# Refining an antibody Fv against an acyl carrier protein

The target is an acyl carrier protein from Rhizosoleniaceae.

Target sequence: MSLILQEVQEILSYQFSLKKTEIQPETKFELELGADSRDLLELMAAFEITFDIEIEYEDVVHIITVQDAIDYIEKKKIARDDLYKNLG

Starting Fv, with its heavy chain (HC) and light chain (LC) each numbered sequentially: VH: QVQLVQSGAEVKKPGASVKLSCKASGFRFGMSIISWVRQAPGQGLEWMGEIVILFDTKNYAQKFQGRVTITADTSTSTAYMELSSLRSEDTAVYYCARILQYVEDGGGLYPTGAFDSWGQGTLVTVSS VL: DIQMTQSPSSLSASVGDKVTITCHASQGISNRLAWYQQKPGKAPKPLIYAASILESGVPSRFSGGGSGADYTLTISSLQPEDFATYYCQQAYGTSTTFGQGTKVEIK

Here is the predicted structure of the unmutated complex.
Amino acid sequence: MSLILQEVQEILSYQFSLKKTEIQPETKFELELGADSRDLLELMAAFEITFDIEIEYEDVVHIITVQDAIDYIEKKKIARDDLYKNLG
Amino acid sequence: QVQLVQSGAEVKKPGASVKLSCKASGFRFGMSIISWVRQAPGQGLEWMGEIVILFDTKNYAQKFQGRVTITADTSTSTAYMELSSLRSEDTAVYYCARILQYVEDGGGLYPTGAFDSWGQGTLVTVSS
Amino acid sequence: DIQMTQSPSSLSASVGDKVTITCHASQGISNRLAWYQQKPGKAPKPLIYAASILESGVPSRFSGGGSGADYTLTISSLQPEDFATYYCQQAYGTSTTFGQGTKVEIK
Repeated sequence: MSLILQEVQEILSYQFSLKKTEIQPETKFELELGADSRDLLELMAAFEITFDIEIEYEDVVHIITVQDAIDYIEKKKIARDDLYKNLG
Repeated sequence: QVQLVQSGAEVKKPGASVKLSCKASGFRFGMSIISWVRQAPGQGLEWMGEIVILFDTKNYAQKFQGRVTITADTSTSTAYMELSSLRSEDTAVYYCARILQYVEDGGGLYPTGAFDSWGQGTLVTVSS
Repeated sequence: DIQMTQSPSSLSASVGDKVTITCHASQGISNRLAWYQQKPGKAPKPLIYAASILESGVPSRFSGGGSGADYTLTISSLQPEDFATYYCQQAYGTSTTFGQGTKVEIK
């Protein structure tokens, strides 16, 4: 289980009052957790803070499952780390 | 710094409408939730509704459903609230406020739904 | 809507007193509760988020507690600048509601 998955499970477990075992990579935020627009925006904010990344507005529509979030976070962390190398 | 700067005071007659503005700066407006809260003279705080700007989702208090319209313009970082069919009991100070989505404490993140930044308020007076 | 009932509606206290304000929700709200201070002619100022977490710059004499449907704001040693009206706010649902307020006055 990746460290990113563990952190995402922690955030979701608290926000939706769920056990971590109820949260799997294939879990859908809207259809399975009942996330509304406020919930989704709050999740994006929590991910930005937790992983020190910036989520682009146009990318949010593609983050449907827990695995989508993990993949996106990993991509943004790699891009952030590459930017830091180039700055110095 | 986070700022919310509201439009100036309004005087209206019963039956008219009012549209207030709230210009934001110092944060990512498109990733925010803006609420409108009013306070009649000598009274408490009353939530009117909100806009989840990224999704253009509006949630209104039941009392105001049908009379309130909340919108946002991301190009100017400005939220708006329009209240129609004004009555004397709509005389109040109207605030816009930003939701703080999470607060950090002891390494944990906790959702708040609370208002960390408030505009200065706009007095709307409805009199015949 | 979730109704929020504050007690007391007002109180008189002296500098140095311990002050406790309570807020009762008509259902459980999972610690999604905030406290605000408001002085006349000013916008409300946030004090406490998530029932117990202080806003940056708020003095440590302020504390929040409670769970479920019942919450408290405590001022351990009242100062002259603390005479104000205090509001609780629930943020559990898509609709938010405030308590009616508690006015803290100098005795």

All structures here are modeled, and every effect on binding is a computed estimate that no experiment has tested.

## Round 1: HC V52I

Is predicted binding to the target preserved in the HC V52I variant?

Result: Yes, it is essentially preserved. HC Val52, in CDR-H2, rests against Ser37 and Leu41 on a target helix. Isoleucine, one carbon larger and similarly branched, keeps those contacts and also reaches target Arg38. The extra reach brings no clear advantage, so the starting design remains the template, the best design so far and the one that receives the next swap.

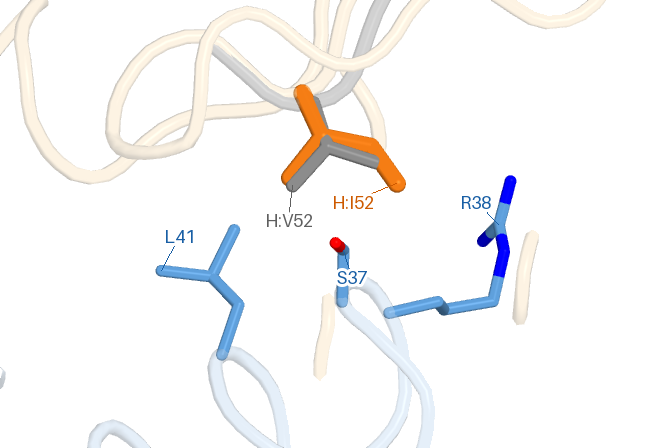
HC V52I beside target Ser37, Arg38 and Leu41, with the old side chain in gray, the new one in orange and target residues in blue. Throughout, dashed lines are the polar contacts of just the one model drawn; the text follows the consensus of the predictions, so the two can differ.

## Round 2: LC R32L

Is predicted binding lower or higher after LC R32L?

Result: Neither; it is essentially the same. LC Arg32, in CDR-L1, only grazes target Gln15 and Glu42, and leucine makes no lasting contact. An arginine near a glutamate can look important, but this one apparently contributes little. The swap is not kept.

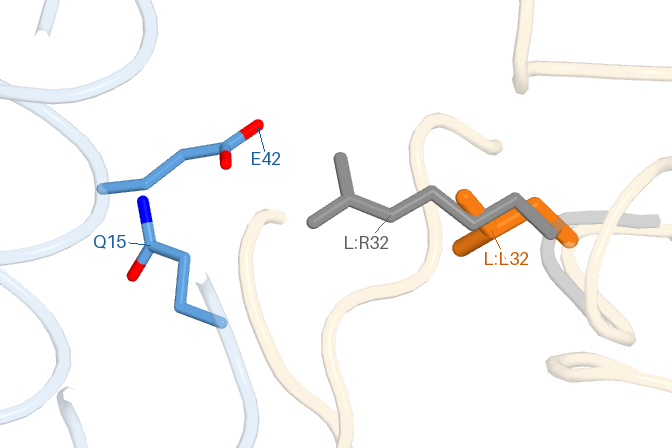
LC R32L with target Gln15 and Glu42.

## Round 3: LC T94I

Is LC T94I tolerated without loss of predicted affinity?

Result: Yes, with computed affinity about unchanged. LC Thr94, in CDR-L3, brushes target Asp36 and Arg38, while isoleucine finds no steady partner. The position seems too peripheral for the loss of its hydroxyl to matter. The template stays as it is.

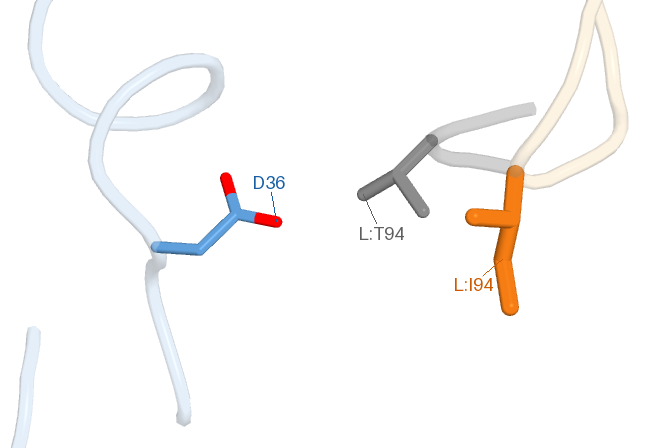
LC T94I with target Asp36.

## Round 4: HC F55A/Y110P

Is modeled binding preserved in the HC F55A/Y110P variant?

Result: No, it is predicted to fall sharply. In the template, HC Phe55 of CDR-H2 covers target Ser37, Leu40 and Val60, and HC Tyr110 of CDR-H3 lies against target Tyr14. The variant cannot be placed reliably on the target, so its contacts are unknown. Both swaps remove an aromatic ring, and proline also restricts the backbone, so either could be responsible. Both are dropped.

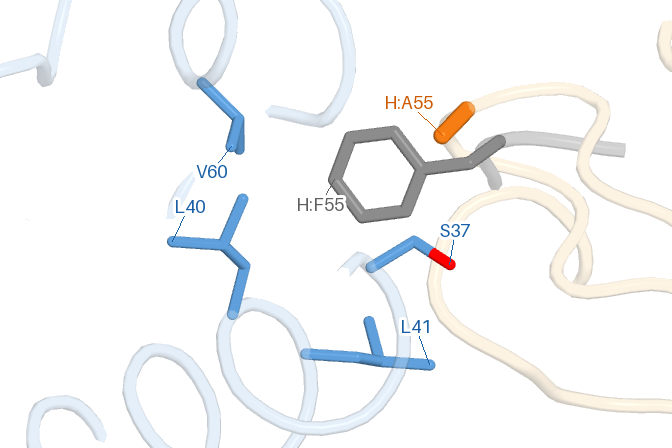
HC F55A with target Ser37, Leu40, Leu41 and Val60.

## Round 5: HC F55L

Is computed binding lower or higher after HC F55L?

Result: Lower. HC Leu55 still meets target Ser37 but loses the ring's contacts with target Leu40 and Val60. HC Met31 picks up target Val60 without making up the difference. Leucine is hydrophobic too, which suggests that this patch also asks for a particular size and shape. The template keeps HC Phe55.

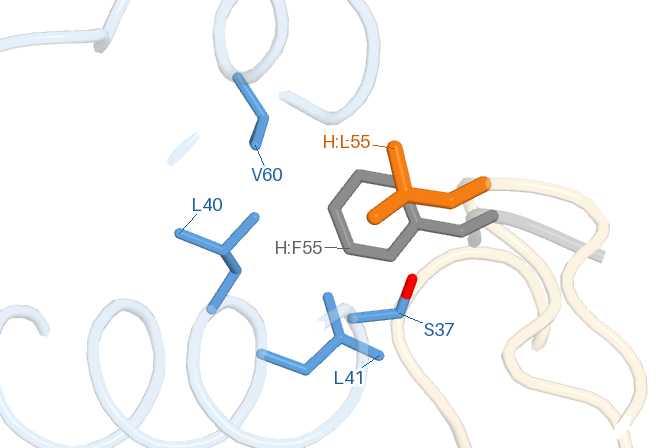
HC F55L with target Ser37, Leu40, Leu41 and Val60.

## Round 6: HC F55R/T57F

Is HC F55R/T57F tolerated without loss of predicted affinity?

Result: No, predicted affinity is lost. HC Arg55 forms a salt bridge with target Glu30 but gives up the contacts with target Ser37, Leu40 and Val60. Nearby in CDR-H2, HC Phe57 still touches target Ser37, though it lacks the hydroxyl of threonine and the hydrogen bond disappears.

Elsewhere, HC Met31 gains target Met44 and Val60, and HC Tyr102 gains target Ala45. The new contacts apparently fail to repay what is lost, although the cost cannot be divided between the swaps. Neither is carried forward.

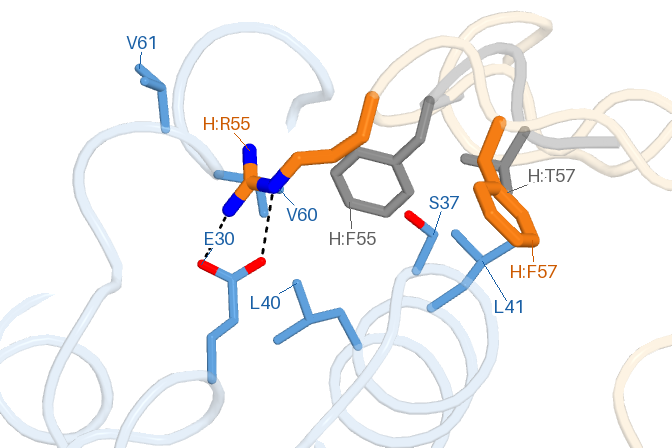
HC F55R/T57F with target Glu30, Ser37, Leu40, Leu41, Val60 and Val61.

## Round 7: HC E50Q/Q101V

Is predicted binding preserved in the HC E50Q/Q101V variant?

Result: No, it is greatly reduced in the model. HC Glu50, in CDR-H2, forms a salt bridge with target Arg38, and HC Gln101, in CDR-H3, sits against target Glu42 and Ala45. The swaps remove the charge needed for that bridge and put a short, branched residue in place of a longer polar one. Either may hurt, and the variant's placement is too uncertain to show what happens. The template is unchanged.

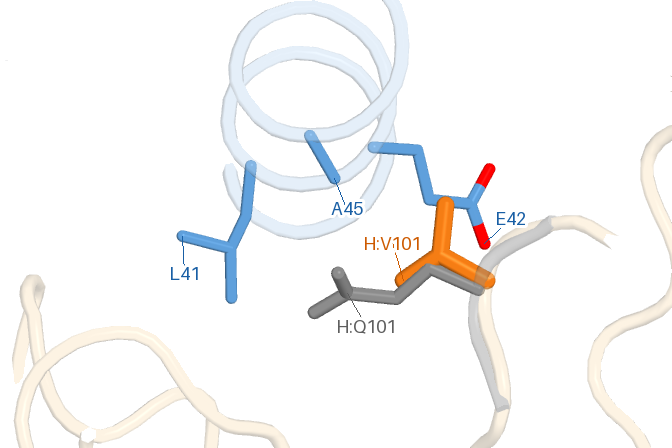
HC Q101V, with the variant laid onto the earlier design's pose, beside target Leu41, Glu42 and Ala45.

## Round 8: HC P111T

Is modeled binding lower or higher after HC P111T?

Result: Higher. HC Pro111, in CDR-H3, leans on target Tyr14. Threonine instead settles against target Glu42, hydrogen bonds to target Arg38 and Glu42, and adds a backbone hydrogen bond to that glutamate. Proline has neither a hydroxyl nor a backbone NH, so supplying these to a charged stretch of helix plausibly explains the gain.

The loop's other contacts shift as well. HC Tyr110 gains target Glu42, and HC Tyr102 gains target Ala45 while losing its hydrogen bond to target Gln15. HC Gln101 lets go of target Glu42 and Ala45. This variant becomes the template.

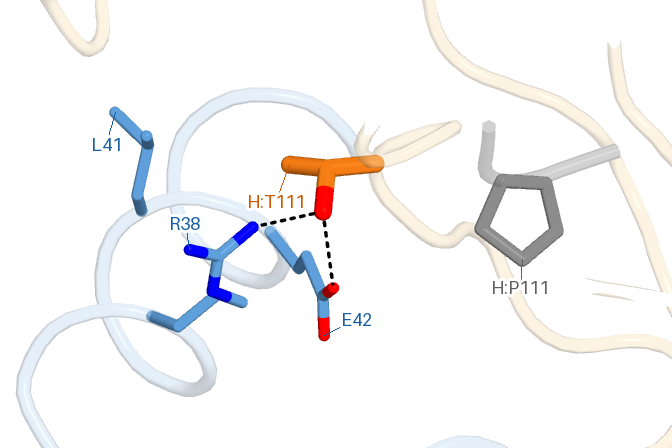
HC P111T, with the old binder laid onto the new pose, beside target Arg38, Leu41 and Glu42.

## Round 9: HC F55W/G106K

Is HC F55W/G106K tolerated without loss of computed affinity?

Result: No, computed affinity drops. HC Trp55 touches target Ser37, Leu40, Leu41 and Val60, just as phenylalanine does in this template. In CDR-H3, HC Gly106 skims target Tyr14, whereas lysine holds no stable contact.

Around them, HC Leu54 loses target Leu41, and HC Gln101 takes over from HC Tyr110 against target Glu42. HC Tyr102 trades target Ala45 for Ala46 and regains its hydrogen bond to target Gln15. A bulkier ring or a less flexible loop could be at fault, but the contacts single out neither. Both swaps are discarded.

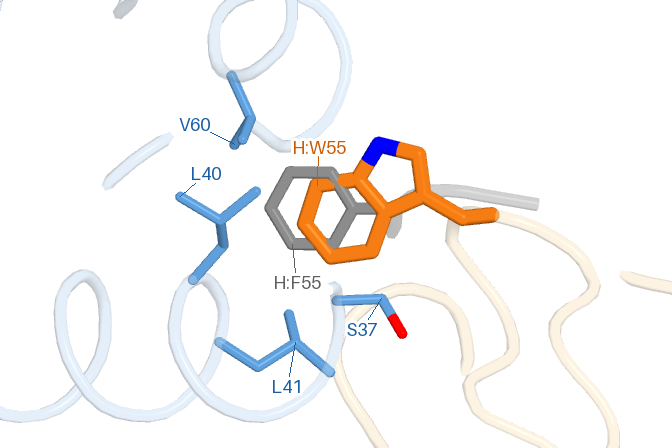
HC F55W with target Ser37, Leu40, Leu41 and Val60.

## Round 10: HC L109P

Is predicted binding preserved in the HC L109P variant?

Result: No, the predicted loss is large. HC Leu109, in CDR-H3, lays its side chain across target Ala45, Ala46 and Ile49 while its backbone hydrogen bonds to target Gln15. Proline retains only the contact with target Ala45. HC Thr111 also loses its backbone bond to target Glu42, and HC Phe55 loses target Leu41. Proline's short, rigid ring and missing NH probably disturb both the packing and the loop's hydrogen bonding. The template keeps its leucine.

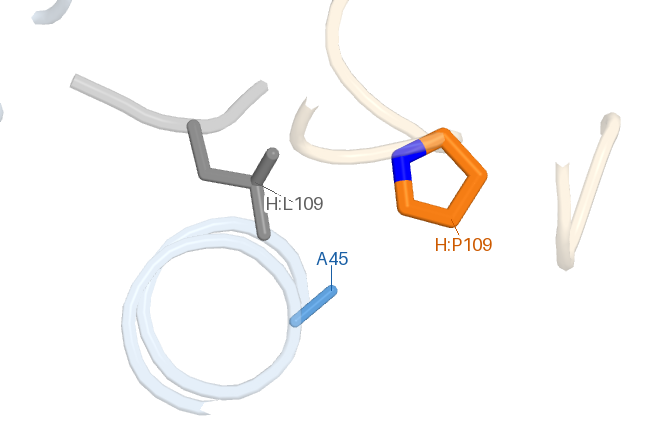
HC L109P, with the old binder laid onto the new pose, beside target Ala45.

## Round 11: HC G30I/V52I

Is computed binding lower or higher after HC G30I/V52I?

Result: Higher. In the template, HC Gly30 of CDR-H1 makes only glancing contact with target Tyr57, and isoleucine supplies a nonpolar side chain to rest against it. HC Ile52 spans target Ser37, Arg38 and Leu41, where valine in this template meets only the serine. HC Met31 gains target Glu48, while HC Leu109 loses target Ile49.

Fuller packing is the likely benefit. HC V52I alone is neutral in round 1, which hints at a role for HC Ile30, but that comparison uses a different template and cannot settle the credit. Both swaps enter the template.

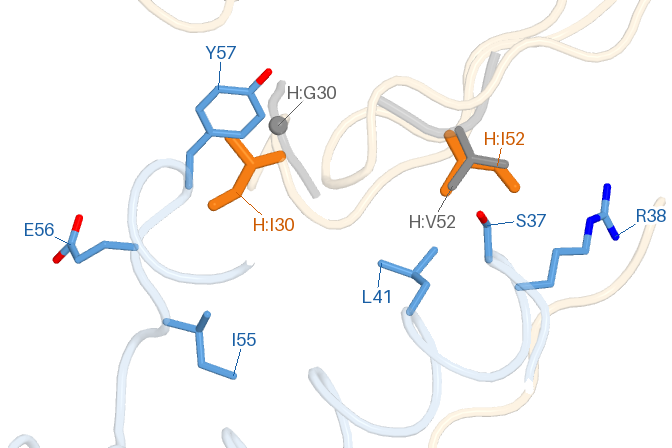
HC G30I/V52I with target Ser37, Arg38, Leu41, Ile55, Glu56 and Tyr57.

## Round 12: HC F55W

Is HC F55W, on its own, tolerated without loss of predicted affinity?

Result: No, predicted affinity falls steeply. Tryptophan keeps the contacts with target Ser37, Leu40 and Val60 and loses the one with target Leu41. So small a change does not fully explain so large a drop. The larger ring may fit awkwardly even while touching much the same surface. HC Phe55 stays.

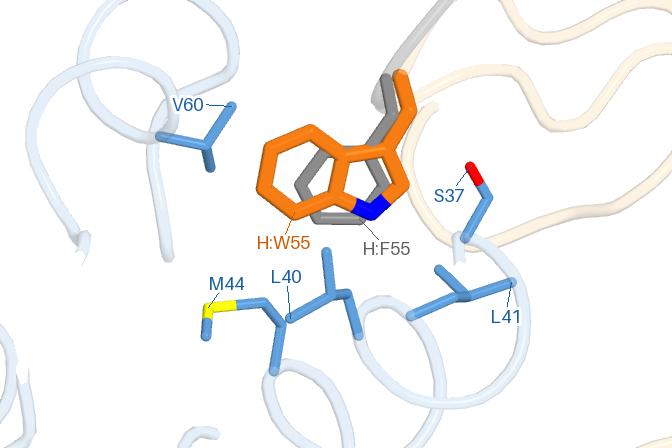
HC F55W with target Ser37, Leu40, Leu41, Met44 and Val60.

## Round 13: LC I29R

Is modeled binding preserved in the LC I29R variant?

Result: It is preserved and even predicted to improve. Neither isoleucine nor arginine at this CDR-L1 position stays in touch with the target, so the contacts offer no explanation. Added positive charge might suit this acidic protein at a distance, or the swap might influence neighboring loops, but both ideas are conjecture. LC Arg29 joins the template.

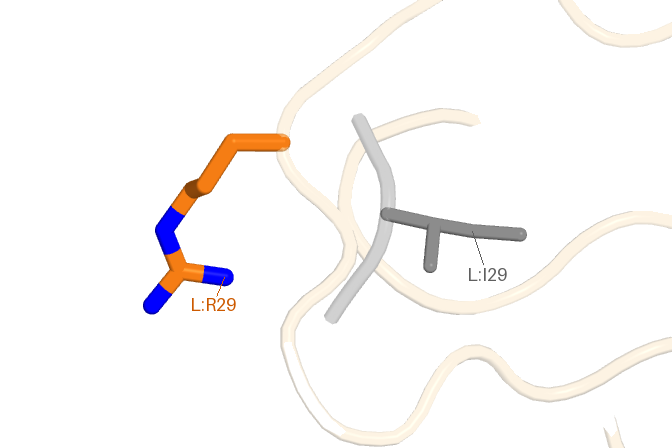
LC I29R, with no target residue close enough to be drawn.

## Round 14: HC G107M

Is predicted binding lower or higher after HC G107M?

Result: Lower. HC Gly107, in CDR-H3, lightly brushes target Tyr14. Methionine reaches target Glu10, but HC Tyr110 loses its hydrogen bond to the backbone of target Tyr14. Glycine may allow a loop shape that is worth more than the added contact. The swap is set aside.

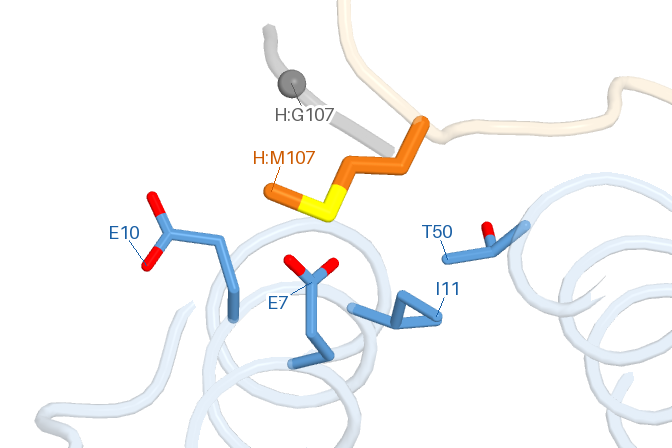
HC G107M, with the old binder laid onto the new pose, beside target Glu7, Glu10, Ile11 and Thr50.

## Round 15: HC I52Y/F55Q

Is HC I52Y/F55Q tolerated without loss of computed affinity?

Result: No, the computed loss is severe. HC Tyr52 touches target Ser37, Arg38 and Leu41, as isoleucine does. HC Gln55 hydrogen bonds to the backbone of target Ser37 but abandons target Leu40, Leu41 and Val60. The salt bridge from HC Glu50 to target Arg38 also disappears, as does the contact between HC Leu54 and target Tyr57. Crowding by tyrosine and lost hydrophobic cover could both contribute. Neither swap is kept.

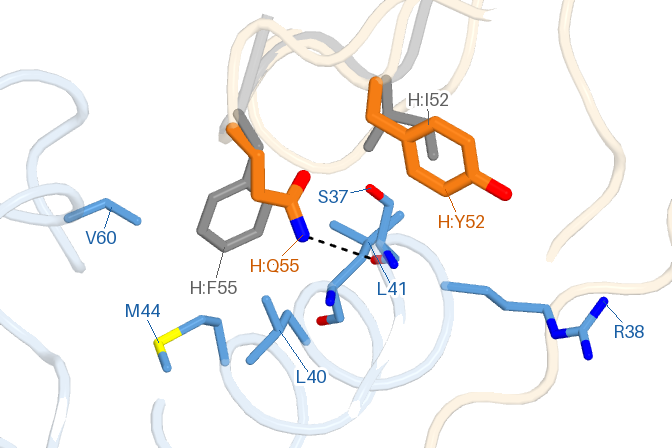
HC I52Y/F55Q with target Ser37, Arg38, Leu40, Leu41, Met44 and Val60.

## The final design

The best design is the template from round 13, carrying HC G30I/V52I/P111T and LC I29R. It is predicted to bind far better than the starting Fv, and its interface is modeled with confidence.

Final sequence: VH: QVQLVQSGAEVKKPGASVKLSCKASGFRFIMSIISWVRQAPGQGLEWMGEIIILFDTKNYAQKFQGRVTITADTSTSTAYMELSSLRSEDTAVYYCARILQYVEDGGGLYTTGAFDSWGQGTLVTVSS VL: DIQMTQSPSSLSASVGDKVTITCHASQGRSNRLAWYQQKPGKAPKPLIYAASILESGVPSRFSGGGSGADYTLTISSLQPEDFATYYCQQAYGTSTTFGQGTKVEIK

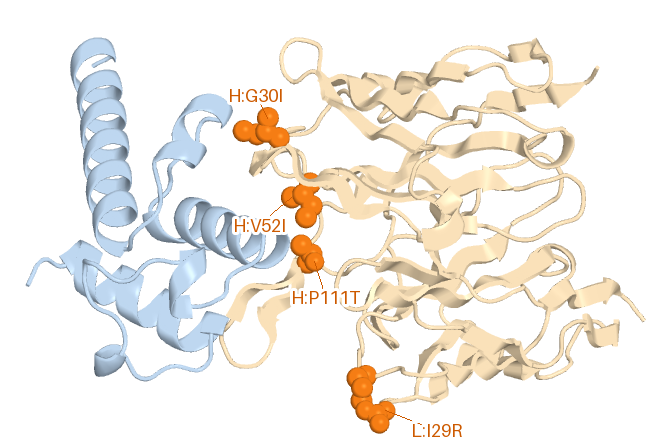
The whole final complex, with the target in pale blue, the binder in pale orange and side chains that differ from the start as orange spheres.

## What this target wants from a binder

The predictions favor an interface carried by the HC, with well-fitted nonpolar side chains over target Leu40, Leu41, Met44, Tyr57 and Val60. HC Ile30, Met31, Ile33, Ile52, Leu54 and Phe55 supply that surface. Phenylalanine at HC position 55 is the clearest preference: leucine and tryptophan each fare worse alone, and alanine, arginine and glutamine appear only in losing pairs.

Around this patch, the models favor complementary polar groups. HC Glu50 pairs with target Arg38, HC Arg28 pairs with target Glu48, and HC Thr57 hydrogen bonds to target Ser37, although no single swap isolates these. In CDR-H3, they favor a small hydrogen bond donor, HC Thr111, facing target Glu42, along with HC Leu109 against target Ala45 and Ala46 and HC Tyr110 bonded to the backbone of target Tyr14. On the LC, Arg29 is favored without any steady contact.

The changes to avoid are resizing HC Phe55, putting proline at HC position 109 and adding bulk at HC Gly107. Neutralizing HC Glu50 is also suspect, though it is tried only alongside another swap. A new contact is no guarantee of better predicted binding, especially when it comes at the cost of existing packing or hydrogen bonds.